Engineer: The binder covers a patch of loops and helix on a DUF1289 domain-containing protein from Comamonas. The target sequence is: MSCPLPPDALLDKARTVLGQGLLDAHAVEAPPSPCISVCRMDDDRSHCVGCLRTLDELRQWGKSDAATQRQIWGAVLQRCGMAQPTL

The starting design is a nanobody, numbered sequentially along its chain: QVQLQESGGGLVQAGGSLRLSCAASGSLDNIFLTDWDRQAPGKQRELVATIDDDGSTKYADSVKGRFTISRDNAKNTVYLQMNSLKPEDTAVYYCNADEHQPDGSLEQYWGQGTQVTVSS

In silico complex, binder last:
């Protein structure tokens, strides 16, 4: 059981979303999803190889509020070795 | 969106075989995973078998070697071939599918279930 290495496209999207302040605690606008159009699970079916979300996170995204979406992003950032802004 | 209909359940003696079908209506072009789950009386629902869009499969340990999941993309149907059935396999079997959404999320759809009863 291991998390896949983050693709460069995911890292670029993460930096953009962070730079836009969309993951700040006071953000009004919901963040875009981590999706980079690479929709494949790893061999253990633990994480998407493109966006590094778990299957549960993928299933919850569309029915989650913005606060929960930012929490999912926080998990993705951790998997990418990046820090989420302090909430 | 996608509607799922299970069929193929019934009563069978131990050692027998059944094939369950999960026929989808609507578009299947965006289906990511299809699962068969089961729920026996007094037990929690459990994953039995899964197949992804590239044909990779995974099985619960309790059914490995006896059950086979497969997909026919032309017929928009996923099958569960159940061989060497045991009374412990008695349950309602549900198929479910995860559909890709434009925002990169998955939306999960469930069928109504089909009863499988294995007599000793």
């Amino acid at each position: 059981m291991s998390c896949p290495l983050p693709p460069d496209a995911l890292l670029d999207k993460a930096r953009t979303v962070l730079g836009q302040g969309l993951l700040d605690a006071h953000a009004v606008e919901a963040p875009p999803s981590p999706c980079i159009s690479v929709c494949r699970m790893d061999d253990d079916r633990s994480h998407c190889v493109g966006c590094l979300r778990t299957l549960d996170e993928l299933r919850q995204w569309g029915k989650s509020d913005a606060a929960t979406q930012r929490q999912i992003w926080g998990a993705v950032l951790q998997r990418c070795g990046m820090a989420q802004p302090t909430l | 969106q996608v509607q799922l209909q299970e069929s193929g359940g019934g009563l069978v003696q131990a050692g027998g075989s059944l094939r369950l079908s999960c026929a989808a209506s609507g578009s299947l072009d965006n289906i990511f995973l299809t699962d068969w789950d089961r729920q026996a009386p007094g037990k929690q629902r459990e994953l039995v078998a899964t197949i992804d869009d590239d044909g990779s499969t995974k099985y619960a340990d309790s059914v490995k070697g006896r059950f086979t999941i497969s997909r026919d993309n032309a017929k928009n149907t996923v099958y569960l071939q159940m061989n060497s059935l045991k009374p412990e396999d008695t349950a309602v079997y549900y198929c479910n599918a995860d559909e890709h959404q434009p925002d990169g999320s998955l939306e999960q759809y469930w069928g109504q279930g089909t009863q499988v009863t294995v007599s000793s």

What does that surface offer?

Analyst: The target's loops present C39, R40, M41, R45 and R53, and its helical part presents L55, L58, R59 and W61, so arginines mix with hydrophobic side chains. Every structure and effect here comes from computed assessment of a modelled interface, not from measurement. Each design is compared with the template, the best design so far.

Engineer: Tell me whether S105->L, in CDR3, affects binding.

Analyst: It seems to: predicted binding weakens. The binder's S105 rests against target W61. Leucine might suit an aromatic neighbor, but the model cannot place this design reliably, perhaps because the larger side chain lacks room.

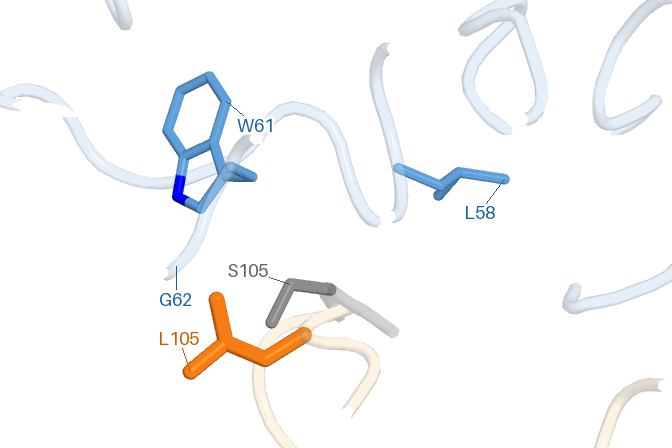
S105->L near target L58, W61 and G62, with the old side chain gray, the new one orange and target residues blue. Dashes in these pictures mark polar contacts in a single prediction; the text follows the consensus of the predictions, so the two can differ.

Engineer: What consequence do L33->Y and D35->P, both in CDR1, have?

Analyst: Modelled binding becomes weaker. The binder's L33 lies against target L55, and its D35 forms a salt bridge with target R59. Tyrosine adds bulk, while proline removes the charge and constrains the backbone. No dependable pose emerges, and either substitution could be responsible.

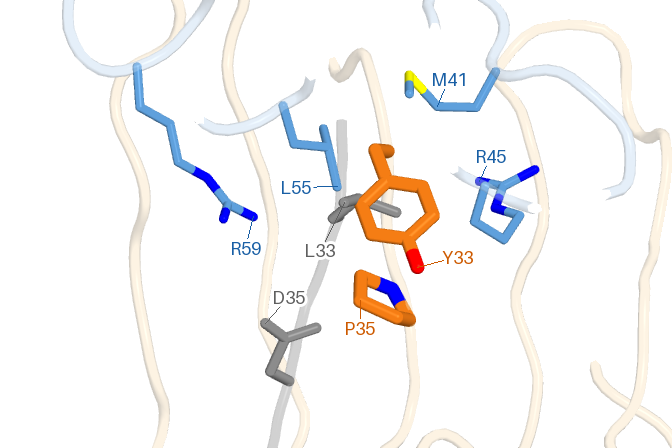
L33->Y and D35->P with target M41, R45, L55 and R59.

Engineer: Predict the direction in which F32->Y with D98->E shifts affinity.

Analyst: Downward; affinity likely drops. F32 in CDR1 covers target C39, R40 and M41, and D98 in CDR3 pairs with target R59. Both changes look mild, an added hydroxyl and a longer acid, yet together they leave the binder's position uncertain.

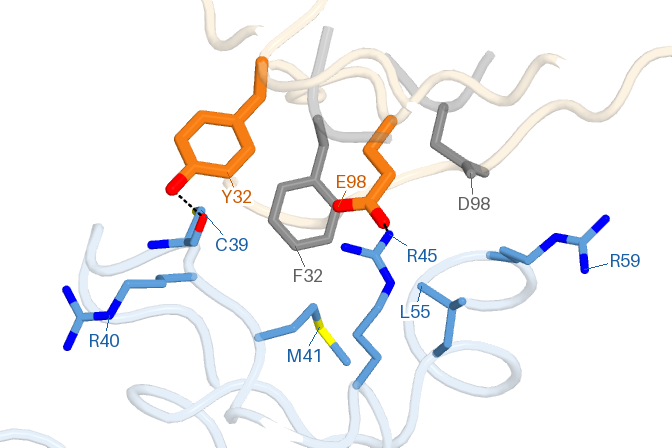
F32->Y and D98->E with target C39, R40, M41 and R59.

Engineer: Is G104->L an upgrade or a downgrade?

Analyst: A predicted downgrade. G104 in CDR3 makes a backbone hydrogen bond to target R53, and with leucine there is no trustworthy pose. Glycine allows backbone angles that other residues resist, which this loop may need.

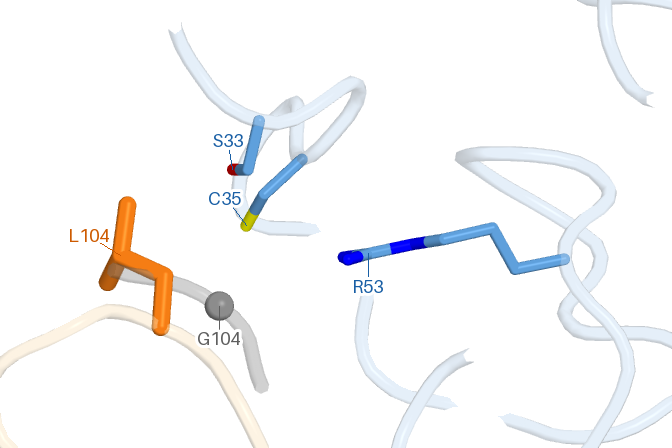
G104->L near target S33, C35 and R53.

Engineer: Is D54->R, in CDR2, expected to increase affinity?

Analyst: Yes, an increase is expected. The binder's D54 only grazes target R40, whereas arginine lies against it. That brings like charges close, though arginines can stack their flat ends, so added packing may outweigh repulsion. Elsewhere the backbone bond to target R53 passes from binder G104 to D103, F32 leaves target R40, and T50 leaves target R45. This design becomes the template.

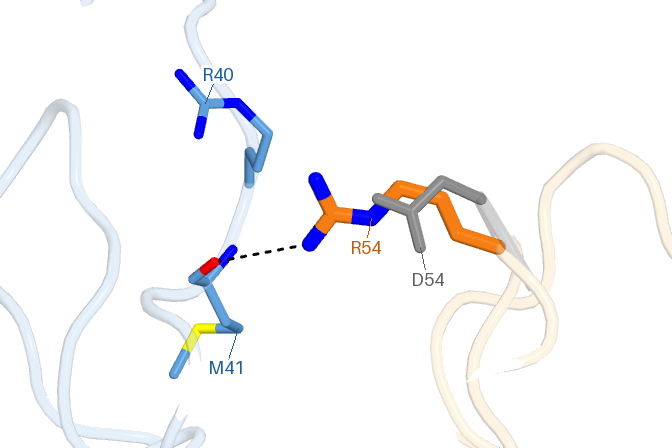
D54->R beside target R40 and M41.

Engineer: Is binding worse or better with D98->L and H100->Y?

Analyst: Worse, by prediction. In CDR3, leucine cannot keep D98's salt bridge to target R59, and tyrosine enlarges the ring that H100 sets against target C39. The model finds no convincing arrangement, and the two effects cannot be separated.

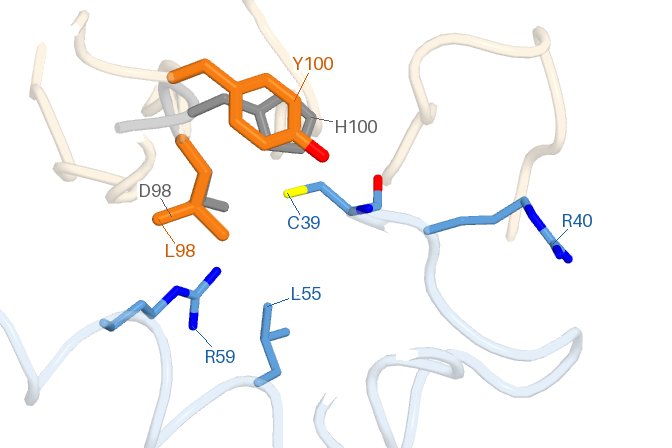
D98->L and H100->Y, laid onto the template's pose, with target C39, R40, L55 and R59.

Engineer: Tell me whether S105->G affects binding.

Analyst: It seems to: predicted binding improves. Serine's packing on target W61 gives way to glancing contact with R53, L58 and W61. Binder D103 trades its backbone bond to target S33 for one to W61, and F32 gains packing on target C39 and R40, while L33 and D52 ease off target R45. Glycine may let CDR3 settle more comfortably, which fits the leucine result. It joins R54 in the template.

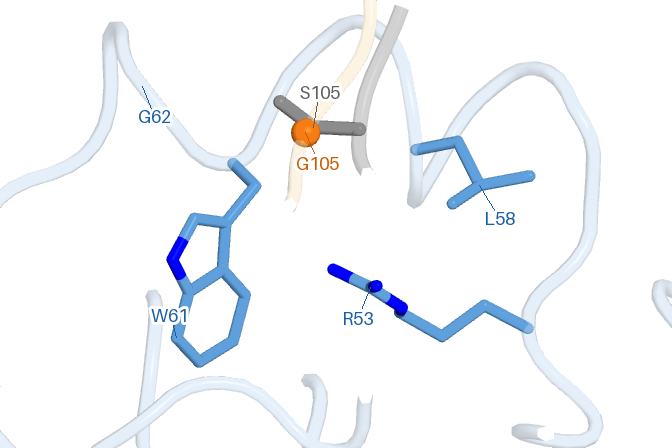
S105->G with target R53, L58, W61 and G62.

Engineer: What consequence does F32->Y have when paired with D98->S?

Analyst: Modelled binding becomes much weaker, with no reliable pose. Serine removes the charge facing target R59, and tyrosine again brings a hydroxyl to the residue covering target C39, R40 and M41. Neither is tested alone, so the blame stays unassigned.

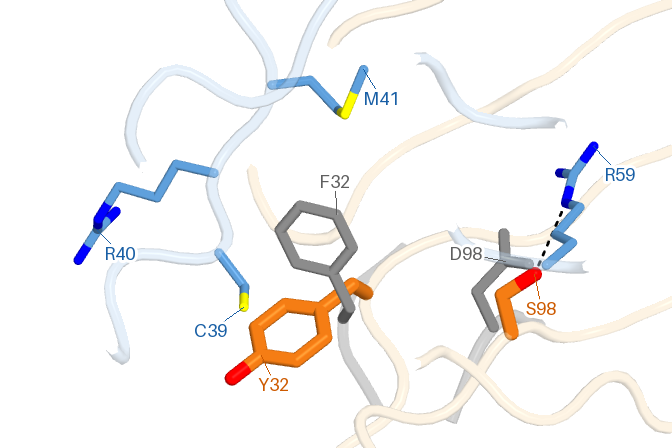
F32->Y and D98->S near target C39, R40, M41 and R59.

Engineer: Which way does G105->L shift affinity?

Analyst: Downward; affinity likely drops sharply. Glycine just brushes target R53, L58 and W61, and with leucine the binder again has no settled placement. Glycine over serine over leucine suggests that this position favors minimal size.

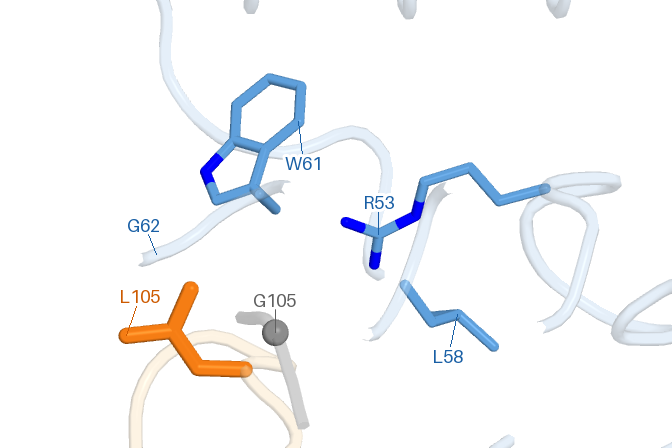
G105->L with target R53, L58, W61 and G62.

Engineer: Is D52->E, in CDR2, an upgrade or a downgrade?

Analyst: Neither; a predicted sideways move. Aspartate skims target R45 in this template, and glutamate skims R40 and M41 instead. Target R45 gains a salt bridge with binder D35 and a hydrogen bond with T50, but loses S56's backbone bond and K58's packing. These exchanges may cancel, and the template keeps D52.

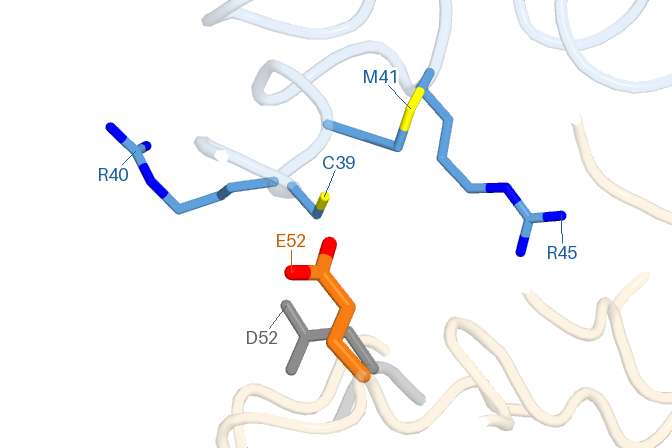
D52->E near target C39, R40, M41 and R45.

Engineer: Is L106->F, in CDR3, expected to increase affinity?

Analyst: No; a large decrease is expected. The binder's L106 nestles against target L58 and R59 and bonds backbone to backbone with that L58. Phenylalanine keeps all this and reaches target L55, while binder D103 regains its bond to target S33. The contacts don't explain the drop, though a rigid ring may fit the helix less well.

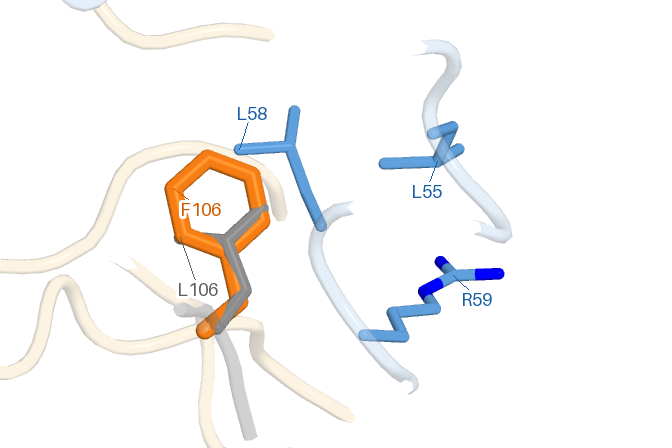
L106->F against target L55, L58 and R59.

Engineer: Is binding worse or better with K58->Y and G104->A?

Analyst: Worse, in the model. The binder's K58, in CDR2, hydrogen-bonds to the backbone of target D43 and packs against D43 and R45; tyrosine keeps no lasting contact. A104 retains the backbone bond to target R53 and adds one to S33. Losing lysine's contacts could matter, but this pair alone cannot show that.

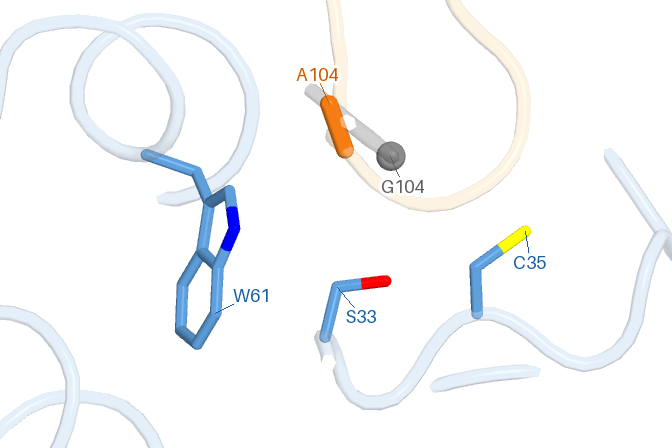
G104->A with target S33, C35 and W61.

Engineer: Tell me whether D98->W affects binding.

Analyst: It seems to: predicted binding weakens greatly. Tryptophan lies against target L55 and R59, but the salt bridge to R59 disappears, as does binder Q108's packing there. Here position 98 changes alone, and bulk appears a poor replacement for the charge pair. Glutamate's earlier showing, though confounded, leaves open that length matters too.

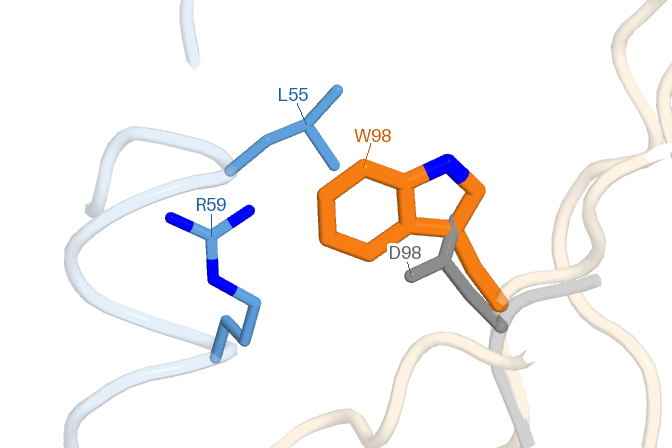
D98->W with target L55 and R59.

Engineer: What consequence does G104->A have by itself?

Analyst: Modelled binding becomes weaker. The backbone bond to target R53 survives, so the contacts give no explanation. Even a methyl group may strain the loop, and it could account for some of the loss seen alongside K58->Y.

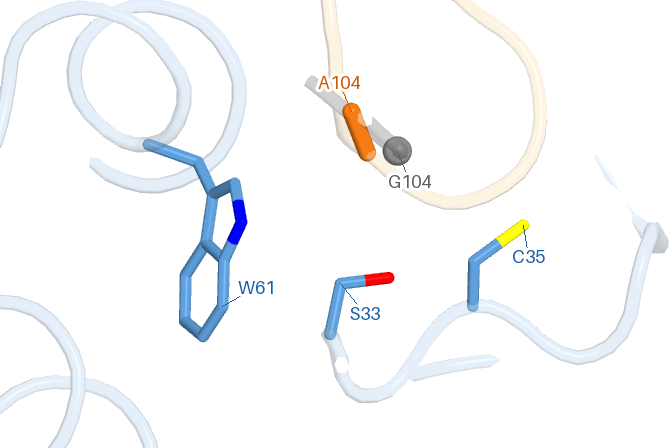
G104->A near target S33, C35 and W61.

Engineer: Predict how L33->D shifts affinity.

Analyst: Downward; affinity likely drops. The binder's residue 33 gives up packing on target L55 for a salt bridge with target R45. That arginine also gains bonds with binder D35 and T50, while losing S56's backbone bond. The hydrophobic contact seems worth more than the new charge pairs.

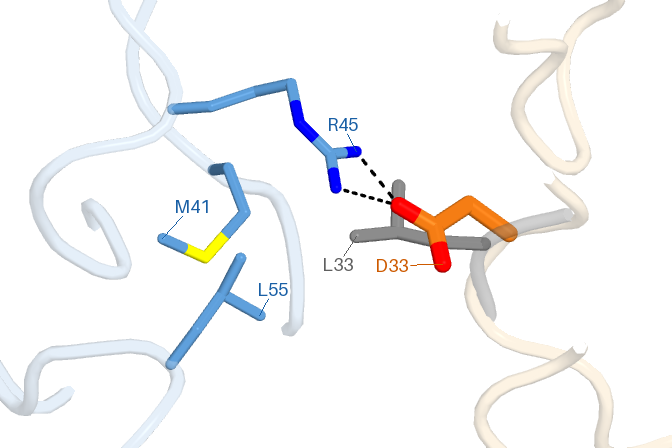
L33->D with target M41, R45 and L55.

Engineer: Is F32->L with K58->L an upgrade or a downgrade?

Analyst: A predicted upgrade. The binder's L32 touches only target M41, where phenylalanine also covered C39 and R40. The binder's L58 rests on target D44 in place of lysine's contacts with D43 and R45, and binder L33 gains packing on R45. A smaller residue 32 may seat CDR1 better, or removing lysine may ease repulsion from R45, but neither substitution is isolated. Both enter the template.

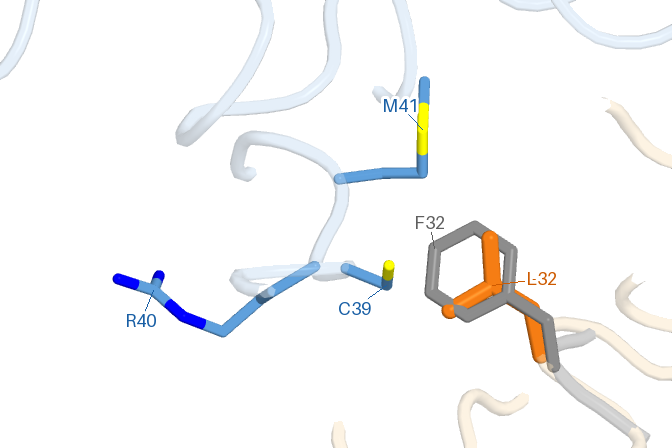
F32->L beside target C39, R40 and M41.

Engineer: Are the binder substitutions L58->T and L106->M expected to increase affinity?

Analyst: No; a large decrease is expected. Threonine leaves target D44 and only brushes D43 and R45. Methionine keeps the backbone bond and packing with target L58, but shifts from R59 to L55. Binder L32 gains target C39, while L33 loses packing on target R45 and D103 on W61. Looser packing at either site may be the cause.

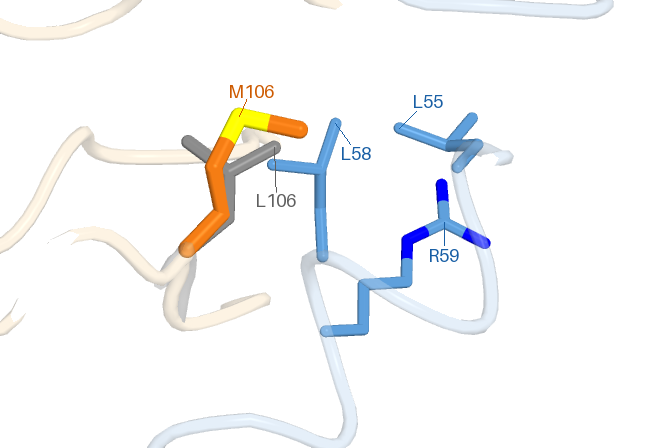
L106->M against target L55, L58 and R59.

Engineer: Is binding worse or better with S56->D and D103->H?

Analyst: Worse, as computed. In CDR2, residue 56 keeps its backbone bond to target R45, but the new acid forms no salt bridge. In CDR3, histidine keeps D103's backbone bond and packing with target W61 and adds G62. The only contact lost is binder L58 on target D44, which is too little to explain the result firmly.

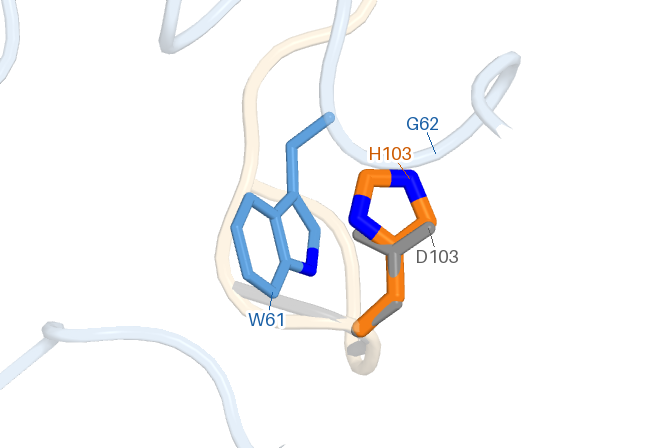
D103->H with target W61 and G62.

Engineer: Tell me whether G104->R affects binding.

Analyst: It seems to: predicted binding weakens. Arginine keeps the backbone bond to target R53 and bonds to the backbone of G62, and binder D35 pairs with target R59. However, binder D103 abandons target W61 for S33, and L32 comes off target M41. As with alanine and leucine, a side chain here appears to disturb the loop's fit.

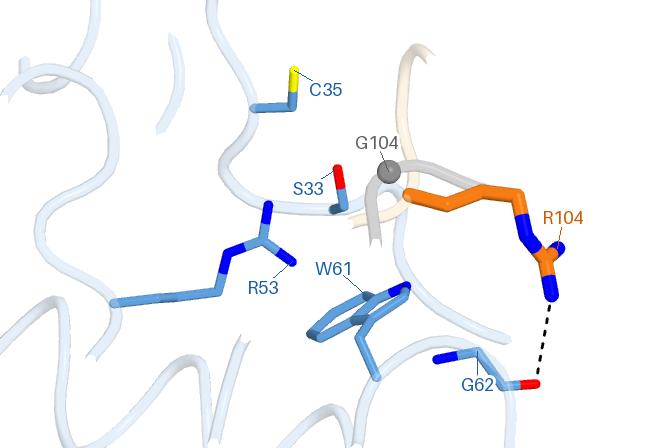
G104->R with target S33, C35, R53, W61 and G62.

Engineer: Which design comes out best overall?

Analyst: The one carrying F32->L, D54->R, K58->L and S105->G. Its predicted binding is far better than the starting design's, with moderate confidence in the modelled interface. Its sequence is: QVQLQESGGGLVQAGGSLRLSCAASGSLDNILLTDWDRQAPGKQRELVATIDDRGSTLYADSVKGRFTISRDNAKNTVYLQMNSLKPEDTAVYYCNADEHQPDGGLEQYWGQGTQVTVSS

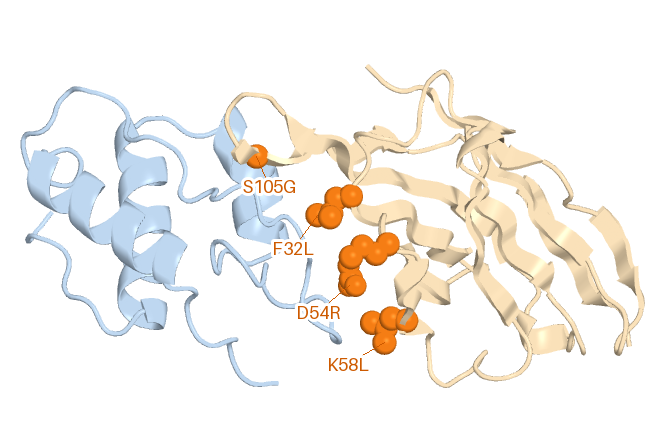
The whole final complex, with the target pale blue, the binder pale orange and side chains that differ from the start as orange spheres.

Engineer: What does this target want from a binder?

Analyst: Along the target's helix, the predictions favor a close-fitting CDR3: aspartate at 98 to pair with target R59, leucine at 106 against target L58 and R59, and glycines at 104 and 105, with D103 resting on target W61. In CDR1 they favor leucine at 33, which reaches target M41, R45 and L55. In CDR2 they favor arginine at 54 against target R40, despite the like charge, while 52 accepts either acid. Leucines at 32 and 58, on target M41 and D44, are supported only as a pair.

They argue against side chains at 104, bulk at 105, tryptophan at 98, phenylalanine at 106 and an acid at 33. Extra contacts repeatedly fail to raise predicted affinity, so on this surface the fit of the loops appears to matter more.